# Side-chain preferences at a minibinder interface with a bacterial pyrophosphokinase

A helical glutamate, set between two arginines and an aspartate, marks the charged end of a site on bacterial 2-amino-4-hydroxy-6-hydroxymethyldihydropteridine pyrophosphokinase. The site continues across a nonpolar patch to a β-strand. All structures and binding effects described here come from computation rather than experiment.

Target sequence: MRCFLCLGSNVGRREDHIARALSLLNDRGLKIIRSSRLYETKPVEVNDEQENYLNMVVEGSFGGGAFDLLDICREVERSLGRTRPYRHAPRTMDIDILLIEGIEIMDEHLTVPHPLMEERAFVLYPLAEIAPDLILPSGRTASDVKNGMKDDEIVVILDR

Starting binder, 63 residues: SRAQRIRRVYMIAYFLQHKNAARAGDPEAEGHLAEALDVVKDDPELTAELEGLLQAFREEMAQ

The two are predicted to dock like this:
């Protein structure tokens, strides 16, 4: 099944967490078809103690069901939270299932399409990069929804 | 450095994309995988990670 995920990190070496998440998702059967660039977003509440969020959206293909996909996402999150015992602080990795083609789920633990995906610049900017013509729950394209946003605090991270 | 960590994300993403394109029969994809390994040869940890991904892919395709 064709799916879209949003990976996010705002703790520690955020890029490394995202790189590890990609590899771990692949190991668990997510076939990565496309990946966006990294997008950096300032926290809603700005203070000197927080890193900016880094986000990446991936398009993937997965052979299991939606709850099997949720299970691997949660396993990857847990694995990354336990990979740095000498620092005693878990590293945060958030993996949100945005959309699964042809599937709607309203469950206590999983809502697909993601109910806030059209309201989040850190989702729509990377999603519109890799899938500008994707039809979202509103019936609008990812590009149209992204272009209607008035958020100038999101920055694409160029490779180099 | 942060630049190296950014490079790592993009090289892993690039590799995983082209691995799956090769599985789907894209004739240029395996050339892209070889190029990725050459580009990262100055980073032993990243090279080892990509080589592990490549080995797993080749074992899968040999079935």
């Amino acid at each position: 099944m064709r799916c879209f995920l949003c990976l996010g990190s705002n703790v520690g070496r955020r890029e490394d967490h995202i790189a590890r998440a990609l590899s771990l998702l692949n190991d668990r059967g997510l076939k990565i078809i496309r990946s966006s660039r990294l997008y950096e977003t300032k926290p809603v509440e700005v203070n000197d103690e927080q890193e900016n969020y880094l986000n990446m959206v991936v398009e993937g293909s997965f052979g299991g069901g939606a709850f099997d996909l949720l299970d691997i996402c949660r396993e990857v999150e847990r694995s990354l939270g336990r990979t740095r015992p000498y620092r005693h602080a878990p590293r945060t990795m958030d993996i949100d299932i945005l959309l699964i083609e042809g599937i709607e789920i309203m469950d206590e633990h999983l809502t697909v399409p993601h109910p806030l995906m059209e309201e989040r610049a850190f989702v729509l900017y990377p999603l519109a990069e890799i899938a500008p013509d994707l039809i979202l729950p509103s019936g609008r394209t990812a590009s149209d929804v992204k272009n209607g946003m008035k958020d100038d605090e999101i920055v694409v991270i160029l490779d180099r | 450095s942060r630049a190296q960590r950014i490079r790592r994300v993009y090289m892993i993403a690039y590799f995983l994309q082209h691995k799956n394109a090769a599985r789907a029969g894209d004739p240029e994809a395996e050339g892209h995988l070889a190029e990725a390994l050459d580009v990262v040869k100055d980073d032993p940890e990243l090279t080892a990670e990509l080589e592990g991904l490549l080995q797993a892919f080749r074992e899968e395709m040999a079935q």

The binder meets the target through its first helix. Binder R2 and R5 form salt bridges with that glutamate, target E15, while binder V9 rests against target L38 and M56, and binder L16, Q17 and N20 reach the strand. Each variant is compared with the parent sequence, meaning the best design at that point. All substitutions are in the binder.

## The third helix and the central contact face

The E49D variant is predicted to leave the binder less able to bind the target. Neither residue at this third-helix position makes a lasting target contact, so the interface does not explain the loss. Aspartate's lower helix propensity may contribute, and E49 stays.

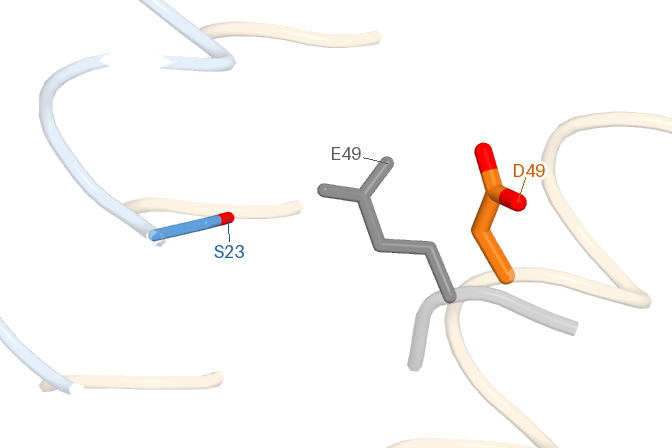
E49D with target S23, showing the old side chain in gray, the new one in orange and the target in blue. The close-ups each come from a single predicted structure, whose polar contacts are dashed; the text follows the consensus of the predictions, so the two can differ.

Predicted binding is also reduced after A13G. Both residues only graze target L22 and S35, but binder Y10 loses its contact with target M56. Glycine may loosen the binding helix, and alanine is retained.

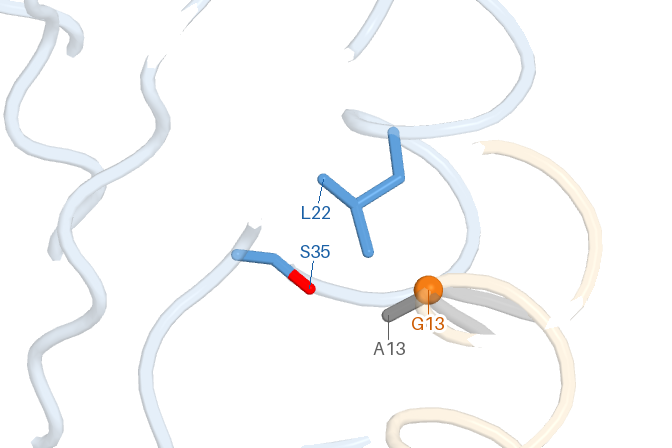
A13G beside target L22 and S35.

R5H with V9Y is a strongly affinity-reducing change in the model and is discarded. In the parent sequence, binder R5 pairs with target E15, and binder V9 fits among target E15, A19, L38 and M56. The variant cannot be placed reliably on the target. Loss of charge and crowding by tyrosine are both plausible causes.

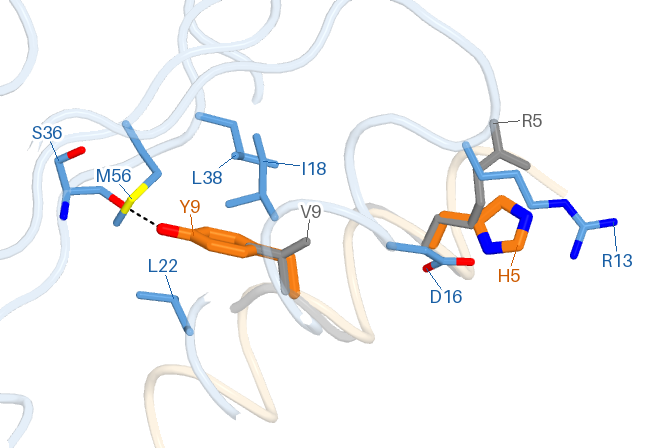
V9Y and R5H with target residues including R13, D16, L38 and M56.

I12V is expected to make the binder bind better, and it enters the parent sequence. Like isoleucine, valine only brushes target A19, L22 and S23. Nearby, binder N20 replaces binder K19 as the hydrogen-bond partner of target N26, and binder R8 leaves target A19. The smaller side chain may let the helix settle differently.

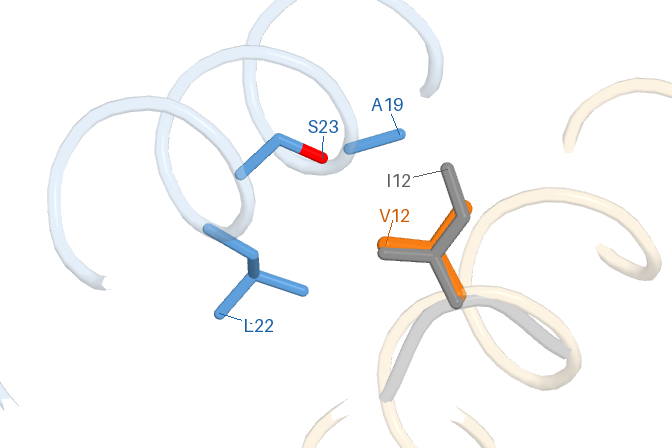
I12V facing target A19, L22 and S23.

Computed binding for V9I with Q17H is likely far worse than that of the parent sequence, which stands. Binder V9 previously occupies the nonpolar patch and binder Q17 touches target I33, but the variant yields no dependable arrangement. Even one extra carbon may crowd position 9, although the histidine could equally be responsible.

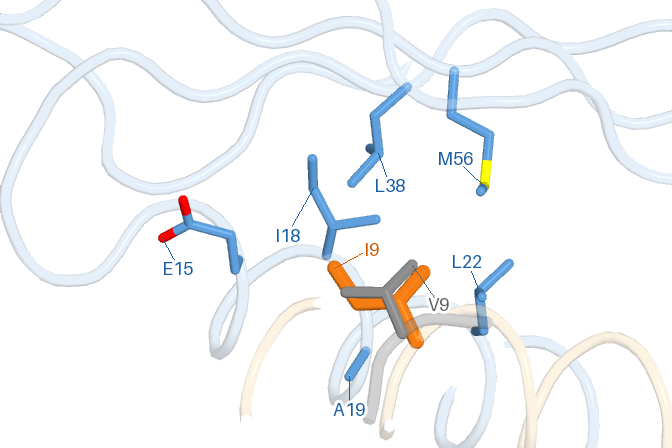
V9I among target E15, I18, A19, L22, L38 and M56.

## The loop contacts

The I6M and Y10L variant is predicted to be better able to bind, and both substitutions are carried forward. Binder M6 keeps the contact with target E15 and exchanges target I157 for L38 and L158. Binder L10 touches target R160, giving up the tyrosine's broader packing and its hydrogen bonds to the backbone of target L38 and I157. Binder Q17 gains contact with target I32 and a hydrogen bond to S35, while binder D38 forms a salt bridge with target R160. The benefit may come from this wider rearrangement and cannot be assigned to either substitution.

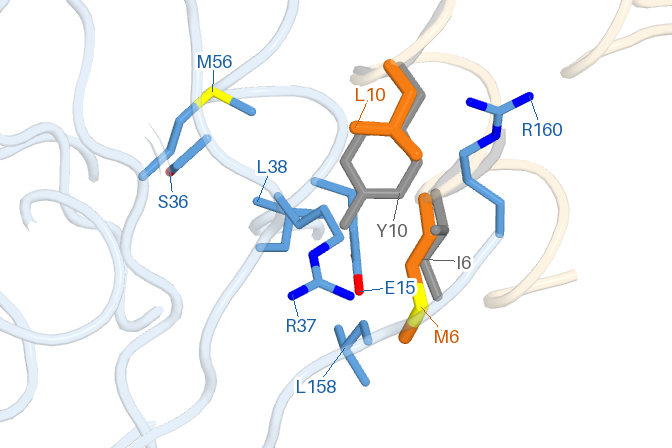
Y10L and I6M near target E15, L38, M56, L158 and R160.

Modelled binding is essentially unchanged after M6N, so methionine stays. Asparagine loses target E15 and L158, keeps L38 and hydrogen-bonds to the backbone of target D159. The polar contact may offset the lost packing.

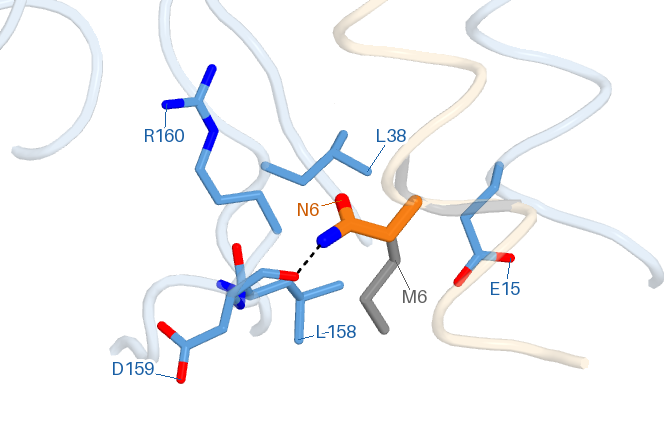
M6N with target E15, L38, L158, D159 and R160.

## The strand and its neighboring helix

Q17M with K19A is predicted to be strongly affinity-reducing and is not adopted. Binder M17 keeps only target I33 from the glutamine's contacts with I32 through S35, and binder A19 loses the lysine's faint contact with target N26. The hydrogen bond from binder N20 to target N26 and the salt bridge from binder D38 to target R160 both disappear. Binder R23 also approaches the like-charged target K31, which may add to the penalty.

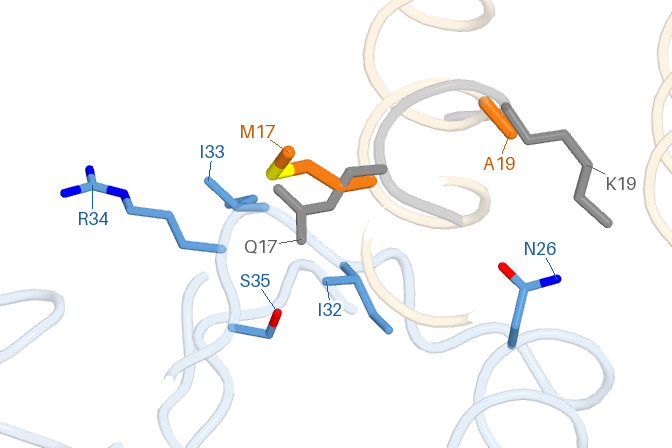
Q17M and K19A beside target N26, I32, I33, R34 and S35.

M6I with Q17M makes the binder bind better in the model, and this pair updates the parent sequence. Binder I6 preserves the contacts with target E15, L38 and L158. Binder M17 gives up the hydrogen bond to target S35 but now spans target I32, I33 and R34, a stretch that plausibly suits a flexible nonpolar chain. Methionine is thus tolerated here, which casts suspicion on K19A in the preceding variant, although neither variant isolates a substitution.

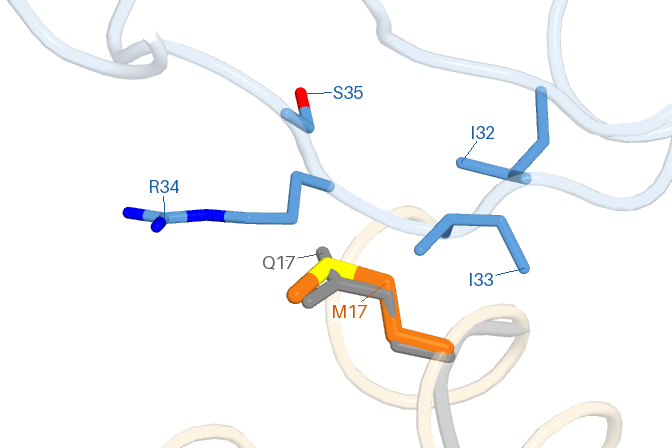
Q17M along target I32, I33, R34 and S35.

Predicted binding for A24D with E28D is likely equal to that of the parent sequence, and neither is kept. Binder D24 forms a salt bridge with target K31 where alanine has no stable contact, while position 28 stays clear of the target. An ion pair at the rim may barely repay the cost of displacing water.

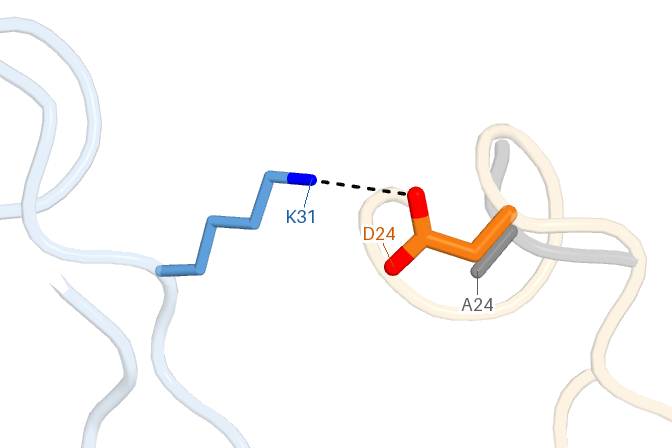
A24D next to target K31.

The V12R and M17F variant is expected to be far less able to bind and is set aside. It replaces a valine lying close to target A19, L22 and S23 and a methionine lying along the strand, and no reliable complex results. The long, charged arginine or the rigid ring may fit poorly.

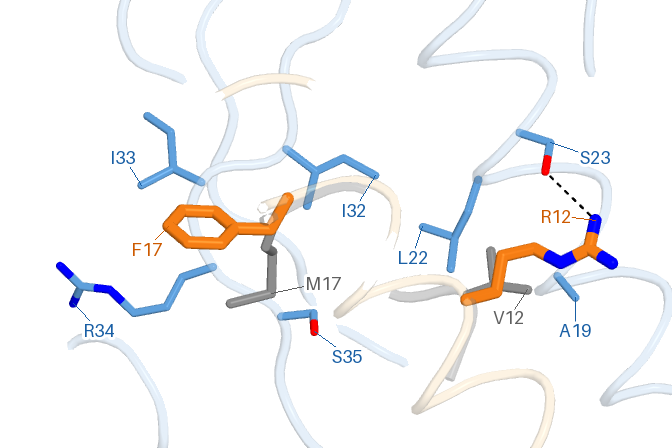
M17F and V12R with target A19, L22, S23 and I32 through S35.

Computed binding is reduced after L10N with N20E, so both are dropped. Binder N10 loses the leucine's light contacts with target S36, R37 and M56. Binder E20 touches target K31 and I33 but lacks the asparagine's hydrogen bonds to target N26 and the I32 backbone, consistent with a carboxylate being unable to donate them. A new salt bridge between binder R8 and target D16 apparently does not compensate.

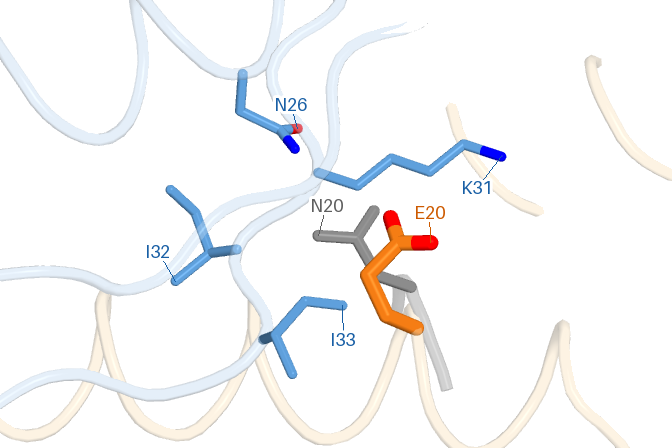
N20E near target N26, K31, I32 and I33.

L16N with M17T is a strongly affinity-reducing change by prediction and is rejected. Binder N16 trades the leucine's packing against target L22 and I32 for hydrogen bonds to target N26 and the L22 backbone. Binder T17 still touches target I32 and I33 but no longer reaches R34. Together they suggest that short polar side chains cover this surface poorly.

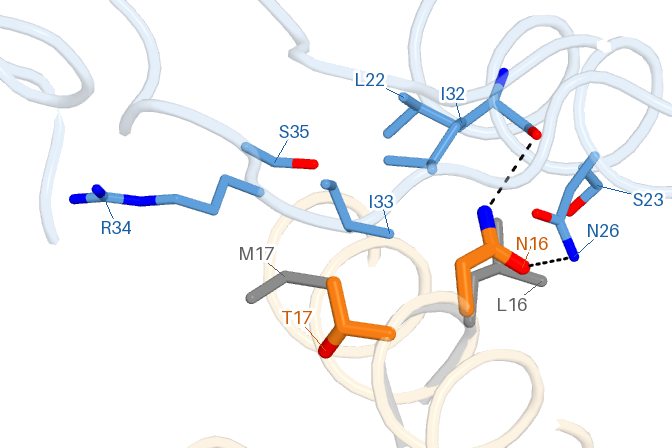
L16N and M17T facing target L22, S23, N26 and I32 through S35.

## The outer helices

E30A is predicted to make the binder bind no differently and is not retained. This second-helix position has no persistent target contact with either residue, although binder V9 gains a contact with target A19.

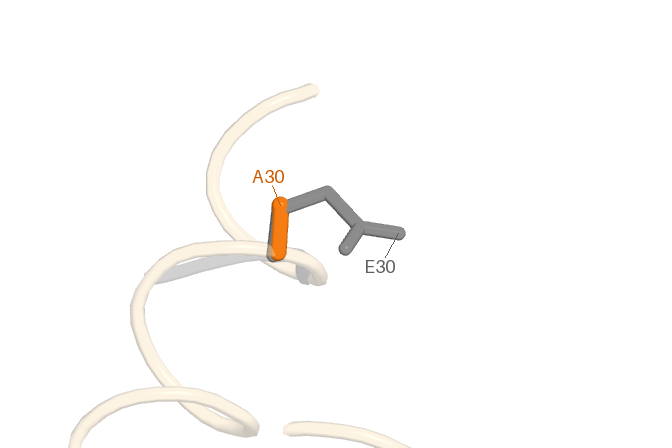
E30A, with no target residue close enough to be drawn.

Modelled binding for Q55E likely matches that of the parent sequence, which again stands. Both side chains remain away from the target on the third helix, so the added charge probably has little to act on.

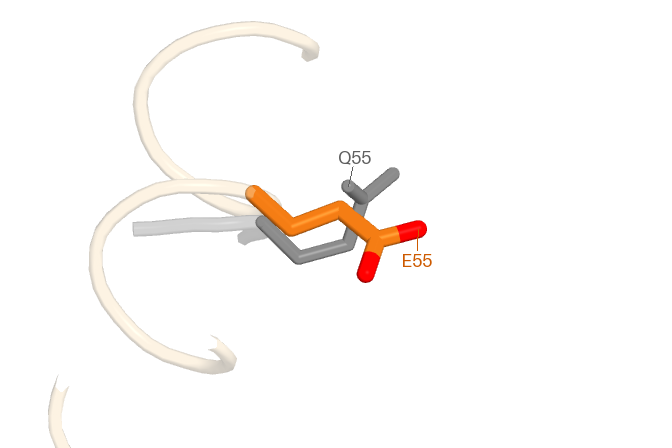
Q55E, with no target residue within drawing range.

## The charged end and the nonpolar patch

The R2N and R5W variant is predicted to be less able to bind, and the arginines are kept. Binder N2 merely skims target G12, while binder W5 shifts to target V11 and L54. The salt bridges from binder R2 to target E15 and E40, and from binder R5 to E15, are lost. They appear to outweigh any repulsion from target R13 and R14.

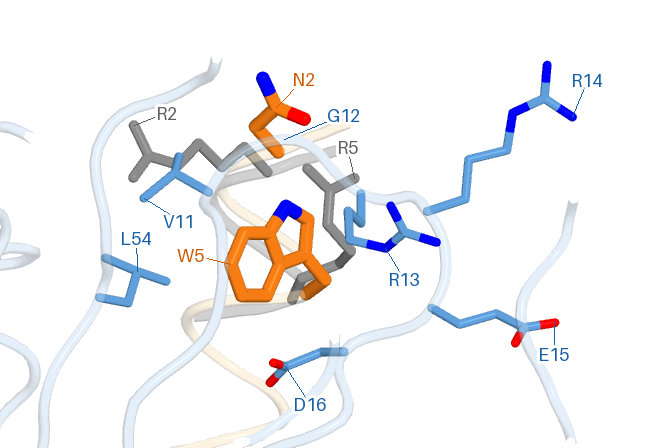
R5W and R2N near target V11, G12, R13, R14, E15, D16 and L54.

Expected binding is greatly reduced after V9T with L16F, and the pair is not adopted. Binder T9 hydrogen-bonds to the backbone of target E15 and touches I18, A19 and L38, but loses M56. Binder F16 adds target S23 to the leucine's contacts, while binder N20 loses its hydrogen bond to target N26. A hydroxyl in the nonpolar patch, a ring that displaces the helix, or both may be responsible.

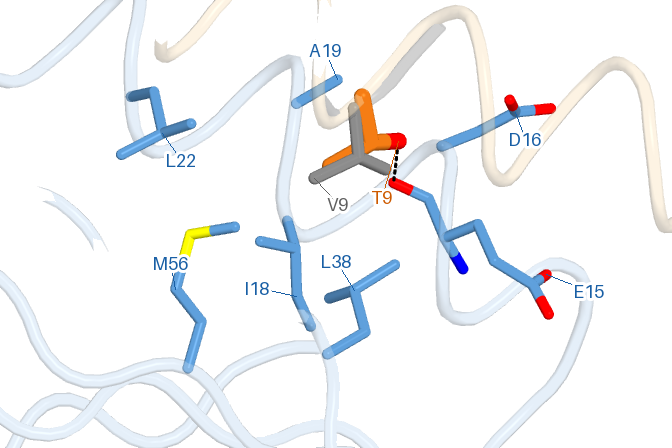
V9T among target E15, D16, I18, A19, L22, L38 and M56.

## The interface as a whole

The best design is the variant produced by M6I with Q17M. With position 6 restored to isoleucine, it differs from the start by Y10L, I12V and Q17M. Its interface is modelled with confidence, and it is predicted to bind far better than the starting binder.

Final sequence: SRAQRIRRVLMVAYFLMHKNAARAGDPEAEGHLAEALDVVKDDPELTAELEGLLQAFREEMAQ

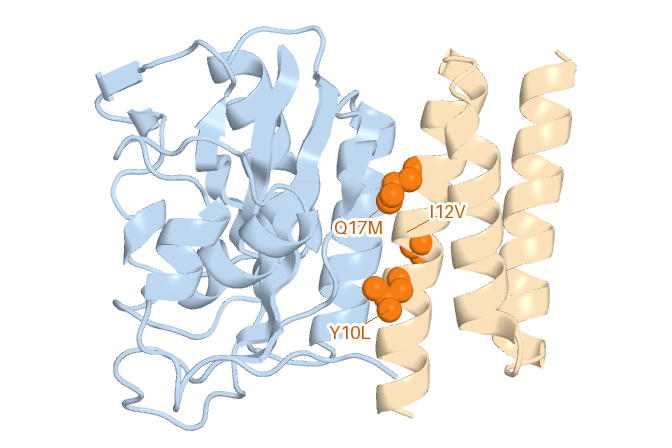
The final complex, with the target in pale blue, the binder in pale orange and side chains that differ from the start as orange spheres.

The predictions favor a binding helix with charged, nonpolar and hydrogen-bonding groups in succession. Arginines at binder positions 2 and 5 pair with target E15, with R2 also reaching target E40. Binder V9 fits against target L38 and M56, L16 covers target L22 and I32, and M17 lies along target I32 through R34. Binder N20 supplies hydrogen bonds to target N26 and the I32 backbone. Position 6 accepts isoleucine, methionine or asparagine, and leucine at position 10 accompanies a predicted gain.

Single substitutions support valine over isoleucine at binder position 12, alanine over glycine at 13 and glutamate over aspartate at 49. Paired substitutions, which are less decisive, argue against larger or polar residues at 9, arginine at 12, rings or short polar residues at 16 and 17, glutamate at 20, and removal of K19 or the two arginines. Charge changes at the rim or on the outer helices bring no predicted gain.